# A minibinder against TsaE from Chloroflexota

A bulky tryptophan, carried on one of the target's helices, marks this site on the tRNA threonylcarbamoyladenosine biosynthesis protein TsaE from Chloroflexota. The site also takes in loops and a stretch of β-strands, and an 89-residue minibinder meets it with helices 1 and 3. All structures and outcomes are computed rather than measured, each effect coming from a comparison of modelled interfaces.

Target sequence: MSERDASAALWEIHSRSEAETIAFGQRLGALLSAGDLVLLFAPFGAGKTHLTKGIGMAFGVDAADINSPSFVLINEYEADRAHQRIPIYHVDLYRIETPEELATVGLDDVLVGHGLAVIEWAERAAAWLPHEHLAIFMQHTGATERLIRLAPHGARYEGIVAALRAAAALFPNTTSSRPSERGLE

Starting design: MKLTKMEKAKIFFKLEKILKELFEEYLEDVKKSGNEADIDKFLKKIEEKLRKAYKLMGGVPPWQKFISKGIFESQLADAKYMAKELLKQ

Here is the predicted structure of the unmutated complex.
Amino acid sequence: MSERDASAALWEIHSRSEAETIAFGQRLGALLSAGDLVLLFAPFGAGKTHLTKGIGMAFGVDAADINSPSFVLINEYEADRAHQRIPIYHVDLYRIETPEELATVGLDDVLVGHGLAVIEWAERAAAWLPHEHLAIFMQHTGATERLIRLAPHGARYEGIVAALRAAAALFPNTTSSRPSERGLE
Amino acid sequence: MKLTKMEKAKIFFKLEKILKELFEEYLEDVKKSGNEADIDKFLKKIEEKLRKAYKLMGGVPPWQKFISKGIFESQLADAKYMAKELLKQ
Repeated sequence: MSERDASAALWEIHSRSEAETIAFGQRLGALLSAGDLVLLFAPFGAGKTHLTKGIGMAFGVDAADINSPSFVLINEYEADRAHQRIPIYHVDLYRIETPEELATVGLDDVLVGHGLAVIEWAERAAAWLPHEHLAIFMQHTGATERLIRLAPHGARYEGIVAALRAAAALFPNTTSSRPSERGLE
Repeated sequence: MKLTKMEKAKIFFKLEKILKELFEEYLEDVKKSGNEADIDKFLKKIEEKLRKAYKLMGGVPPWQKFISKGIFESQLADAKYMAKELLKQ
């Protein structure tokens, strides 16, 4: 199967607030399952943890329990969906500065743990990560405004993004309330 | 040529370090000048350094190259935003 143009047309979403970022995370989380892999690429303060809070809330995890795992590298949350216990692995690779340090993190255990994995600073683990995943790029566009770009890799994640796009067309509260600024060209 | 996980990881960490150093240099130039730096010169510097590092990416799957491009574009947009914030002070 060819490496089809996964990056050729990223789907873009504009978030105007932390609450909108959390709400998007909840919509995304409603479509995720055990075994899914979400990779977050964004600078400090761009909302990675808010997005992760939304995802966890879709699985019934209390948002107050979802915090950046910077010091421990990996937090595990117990979630329940449809009477199935689902571990959520929340990984933050910010403190990993060398490939040798990365080899000690135990990412193979997270990836075979049969849960949902959400990895912040995922660029540091790119060599370890499977081809099929949902990549999410976030960036600042204002004090509380963010651009969120989704790049699905694999048919599973293409279907998730298609479902999100269809829902956004019916309820355009995150993509149509203001014209976006296209200043990156 | 087939790269091990460790060899690929070394390439990605080197690329991130190059980008980090270049974006830090850009923001420092903005701070010193009180003006946005010439972003085209900055992009040219990045392209030159990345071209050398890309010779090492033989054996890296195309999807990992796409991830690097997406990271670069996101970081570039954020650097432009941060430069504007610095100039407000």

Each step alters the parent sequence, meaning the best design so far, and is judged against it.

## The strand face and its neighboring loop

Step 1 is G70M, in binder helix 3, where Gly70 only grazes target Phe137. The replacement is predicted to improve binding and enters the parent sequence. Met70 lies against target Leu10, Phe137 and Arg149, so its flexible, nonpolar side chain probably fills space that glycine leaves empty.

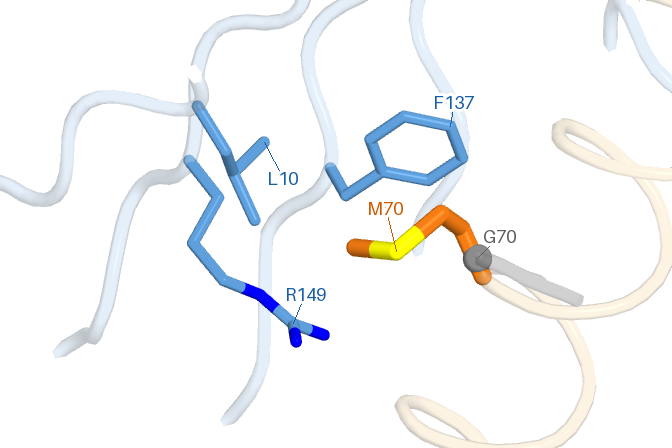
G70M beside target Leu10, Phe137 and Arg149, with the old side chain in gray, the new one in orange and target residues in blue. Here and below, any dashes link polar atoms that lie close in one sampled model; the text follows the consensus of the predictions, so the two can differ.

Step 2, Y81W, enlarges a ring in helix 3 that rests on target His140, Thr141 and Gly142. The ranking hardly moves, and tyrosine stays. Trp81 keeps His140 and Gly142 but not Thr141, suggesting that this loop has little use for extra ring area.

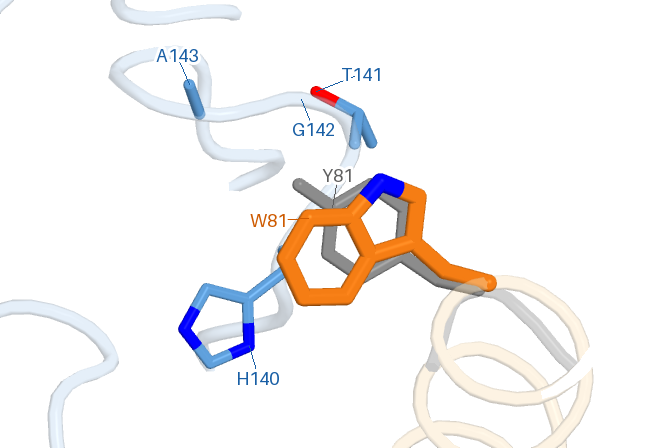
Y81W with target His140, Thr141, Gly142 and Ala143.

## The Pro99 patch and the His131 loop

In helix 1, binder Phe13 covers target Ile96, Glu97, Thr98, Pro99 and Arg124. Step 3 makes the replacement F13W. Predicted binding is essentially unchanged, so phenylalanine is retained. Trp13 covers the same residues and adds a hydrogen bond to the Arg124 backbone, while binder Met6 reaches target Trp128. These additions bring no evident benefit, perhaps because either ring already fills the patch.

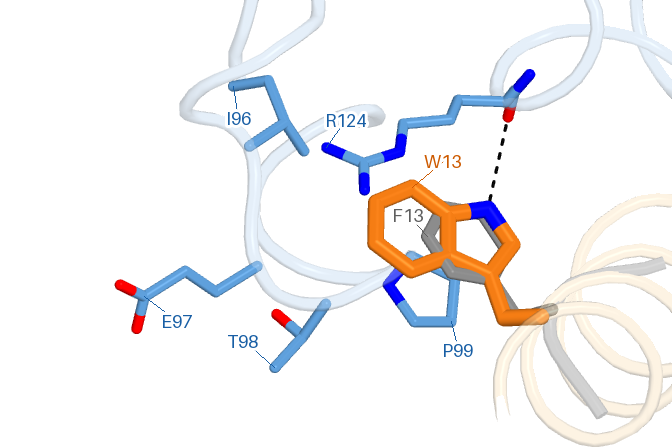
F13W with target Ile96, Glu97, Thr98, Pro99 and Arg124.

Step 4, W63A, removes from helix 3 an indole ring that nestles against target Leu129, Pro130, His131 and His133. The variant ranks lower and is set aside. Ala63 merely brushes target His153. A methyl group presumably cannot stand in for the broad surface that tryptophan offers the proline and histidine rings.

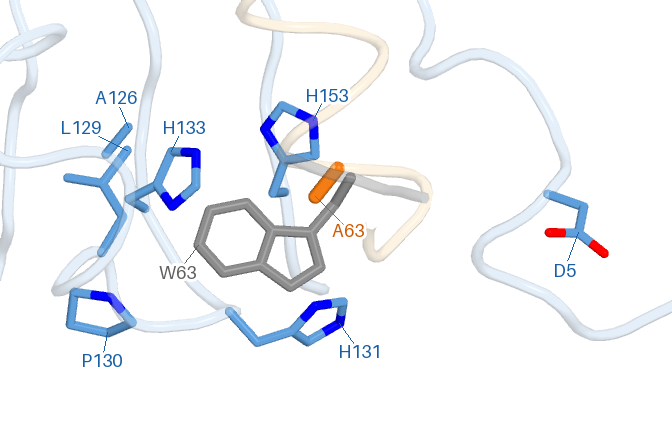
W63A with target residues including Leu129, Pro130, His131 and His133.

## Around His140 and Trp128

Step 5, Y81F, takes the hydroxyl off the binder tyrosine that contacts target His140, Thr141 and Gly142. The two designs rank about level, and the parent sequence stands. Phe81 keeps the same partners, so the hydroxyl appears dispensable, and the aromatic residues tried here seem interchangeable.

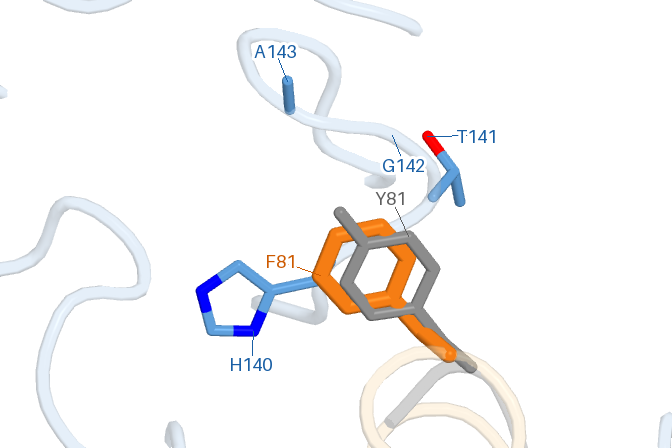
Y81F with target His140, Thr141, Gly142 and Ala143.

The next residue in helix 3, Met82, has no stable contact with the target. Step 6 introduces M82F. This is predicted to boost binding and is carried forward. Phe82 settles on target His140, and binder Tyr81 gains a hydrogen bond to the backbone of target Ala143. A rigid ring probably makes a better partner for the histidine than a mobile methionine does.

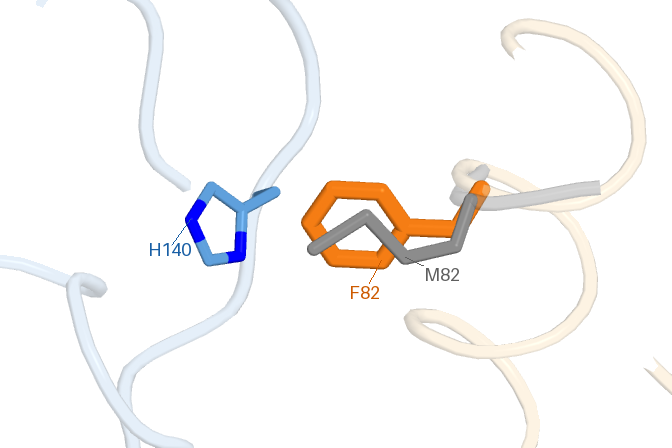
M82F beside target His140.

Step 7, A9S, adds a hydroxyl to a small helix 1 residue that sits against target Trp128. It makes no appreciable difference to the ranking, and alanine remains. Ser9 still touches Trp128, and binder Ile71 picks up target Phe137. Either small side chain appears to fit beside the indole.

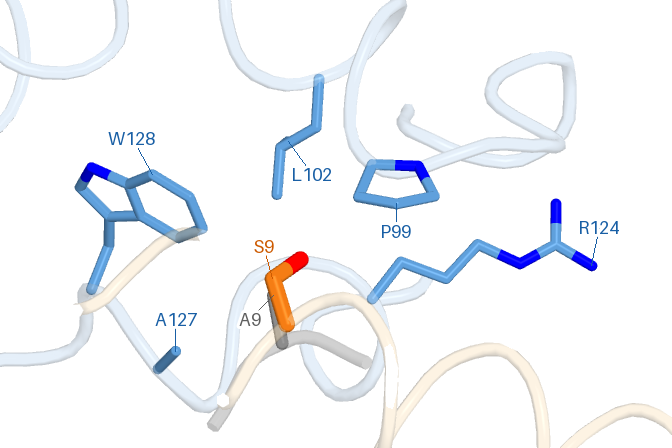
A9S with target residues including Arg124, Ala127 and Trp128.

## Along the binder's helix 3

Step 8, F66L, replaces a ring that leans on target Ala151 and His153, both in strand. The replacement is predicted to impair binding and is dropped. Leu66 retains only a glancing contact with His153. Although still hydrophobic, leucine probably lacks the reach and flat face needed to cover this surface.

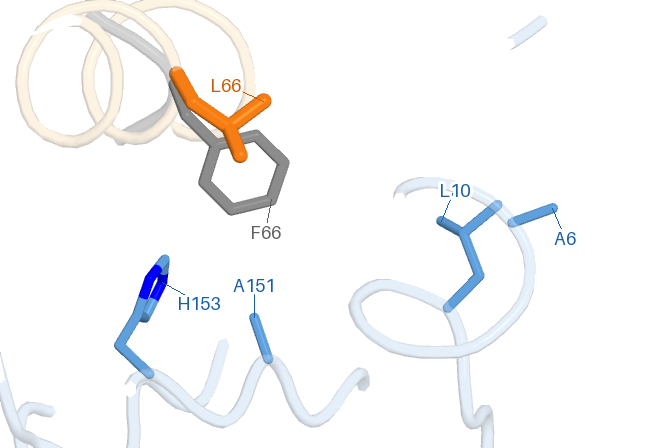
F66L with target Ala6, Leu10, Ala151 and His153.

Binder Asp78 touches target Pro43, Gln139 and His140, and forms hydrogen bonds with both the backbone and the side chain of His140. Step 9 tests D78I. The design ranks far lower, so aspartate stays. Ile78 holds no lasting target contact. Other contacts shift too: binder Tyr81 leaves His140, and binder Gln64 loses its hydrogen bond to the backbone of target Ala126. A nonpolar side chain cannot satisfy the polar groups of His140, which likely unsettles the helix's placement.

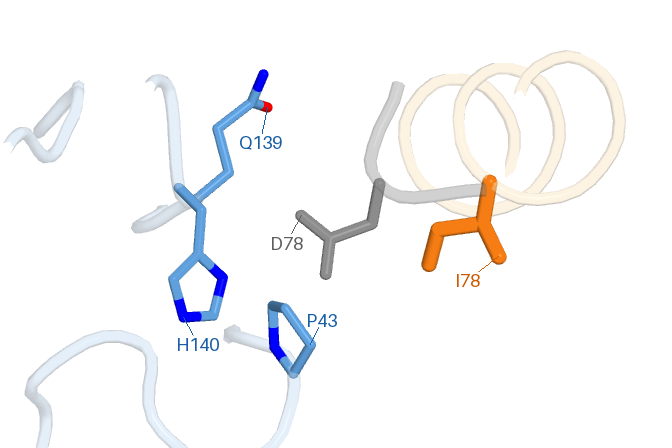
D78I with target Pro43, Gln139 and His140.

Step 10 combines Q64V and M70L. In the parent sequence, Gln64 bonds to the backbone of target Ala126, and Met70 lies on target Leu10 and Phe137. Together the replacements are predicted to diminish binding sharply, and neither is kept. Val64 has no stable partner, whereas Leu70 preserves the methionine's contacts. Binder Trp63 loses target Pro130 and gains a hydrogen bond to His131. The missing Ala126 bond is a plausible cause, but the two replacements are not tested separately.

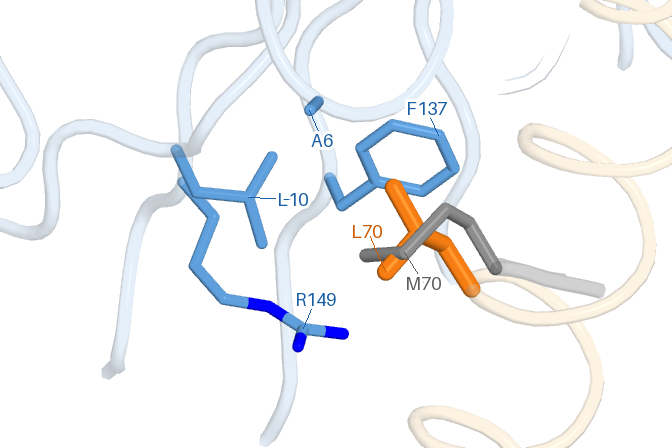
M70L with target Ala6, Leu10, Phe137 and Arg149.

Step 11, E73D, shortens an acidic side chain that has no persistent target contact in the parent sequence. Predicted binding stays much the same, and glutamate is retained. Asp73 also finds no partner, as might be expected of a change that preserves charge outside the packed interface.

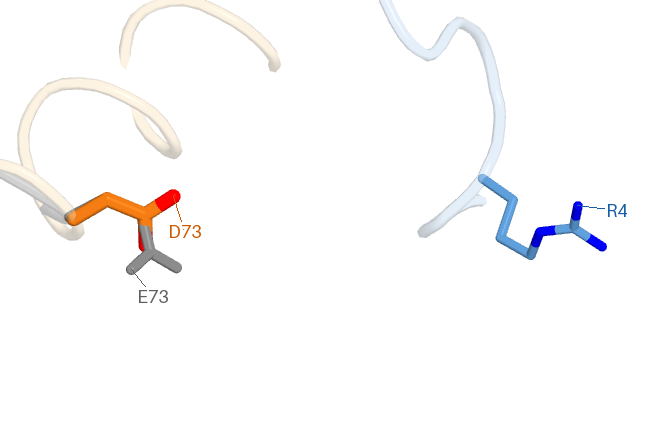
E73D with target Arg4.

Step 12, D78Q, places a longer, neutral side chain where binder Asp78 meets target Pro43 and Gln139 and hydrogen-bonds to His140. This variant ranks below the parent sequence and is discarded. Gln78 reproduces those contacts, hydrogen bonds included, although binder Tyr81 loses its bond to target Ala143. The contacts explain the result only partly. Taken with D78I, it suggests that aspartate's short reach or negative charge matters in addition to hydrogen bonding.

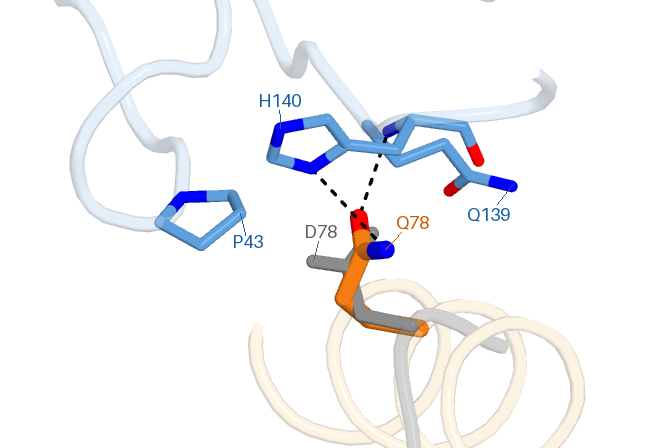
D78Q with target Pro43, Gln139 and His140.

Step 13 is K69P, at a mid-helix lysine that makes no regular contact with the target. A large drop in ranking follows, and lysine stays. Pro69 finds no partner either, but binder Trp63 slips off target Leu129, Pro130 and His133 and onto Ala126. Proline lacks the backbone NH needed for helical hydrogen bonding, so it probably distorts helix 3 and displaces the tryptophan.

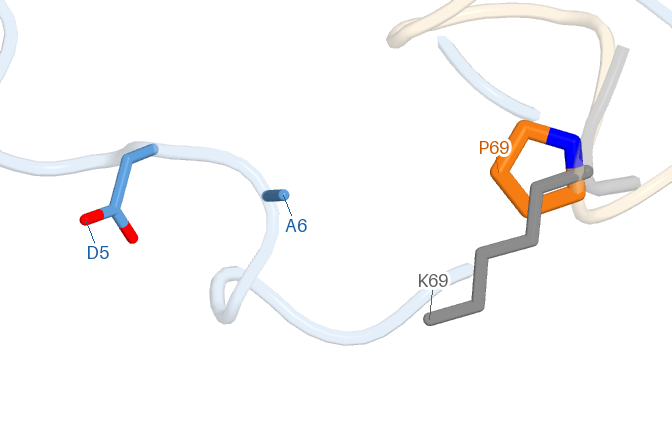
K69P with target Asp5 and Ala6.

## Helix 1 and the Phe41 surface

Step 14, F13I, puts a branched aliphatic residue in place of the binder ring spanning target Ile96 through Pro99 and Arg124. It is predicted to impair binding and is not adopted. Ile13 loses Ile96, and binder Glu16 no longer packs against Arg124. Since tryptophan is tolerated here, the patch seems to favor the breadth of an aromatic ring.

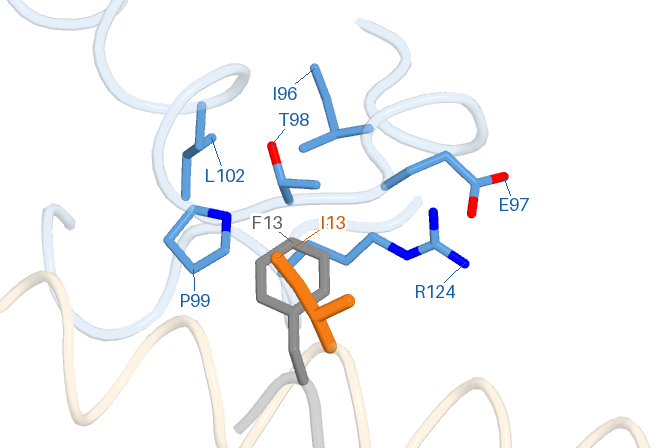
F13I with target residues including Ile96, Pro99 and Arg124.

Step 15 pairs K5P with S74I. Lys5, at the start of helix 1, rests on target Trp128, while Ser74 in helix 3 only skims target Phe137, Met138, Gln139 and Arg149. The pair ranks higher, and both replacements are carried forward. Pro5 stays on Trp128, and Ile74 fits against target Phe41, Ala42 and Gln139. Binder Met6 gains Trp128 and binder Phe66 gains target Leu10 and Phe137, while binder Asp78 keeps only its side-chain hydrogen bond with His140. Isoleucine may fill a nonpolar gap, and proline is generally easier to accommodate at a helix's start than in its middle, but neither can be credited alone.

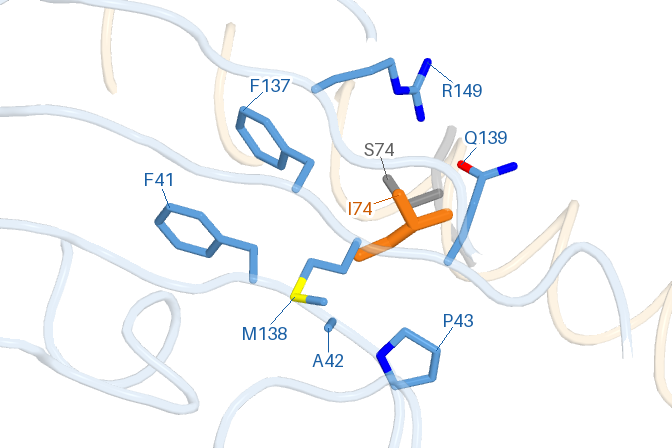
S74I with target residues including Phe41, Ala42, Phe137 and Gln139.

## The assembled interface

The best design overall carries K5P, G70M, S74I and M82F. It ranks far higher than the starting design, and its interface is predicted with confidence.

Final design: MKLTPMEKAKIFFKLEKILKELFEEYLEDVKKSGNEADIDKFLKKIEEKLRKAYKLMGGVPPWQKFISKMIFEIQLADAKYFAKELLKQ

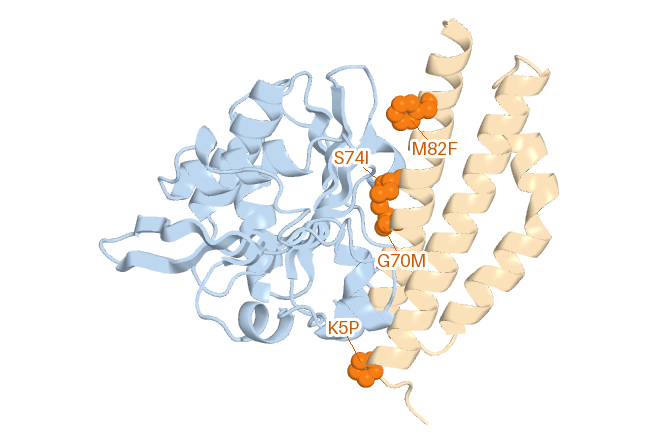
The final complex, with the target in pale blue, the binder in pale orange and side chains that differ from the start as orange spheres.

## What the target asks of a binder

The predictions favor aromatic rings at several binder positions: Phe or Trp at 13 over the target's Pro99 patch, Trp63 against the His131 loop, Phe66 by Ala151 and His153, and Phe82 on His140. Position 81 accepts Tyr, Phe or Trp. Nonpolar side chains suit the strand face, with Met70 on target Leu10 and Phe137, and Ile74 on Phe41, though Ile74 is supported only together with Pro5. Beside target Trp128, position 9 accepts Ala or Ser.

Among polar residues, the predictions prefer binder Asp78 at target His140 over both Gln and Ile. Binder Gln64, bonded to the Ala126 backbone, seems worth preserving, although its role is not isolated. The final model also shows salt bridges from binder Glu16 to target Arg124 and from binder Glu73 to target Arg149, whose contributions remain untested.

The predictions argue against smaller aliphatic residues at binder positions 13, 63 and 66, against exchanging Asp78 for a neutral side chain, and against proline in the middle of helix 3, even at a position that does not touch the target.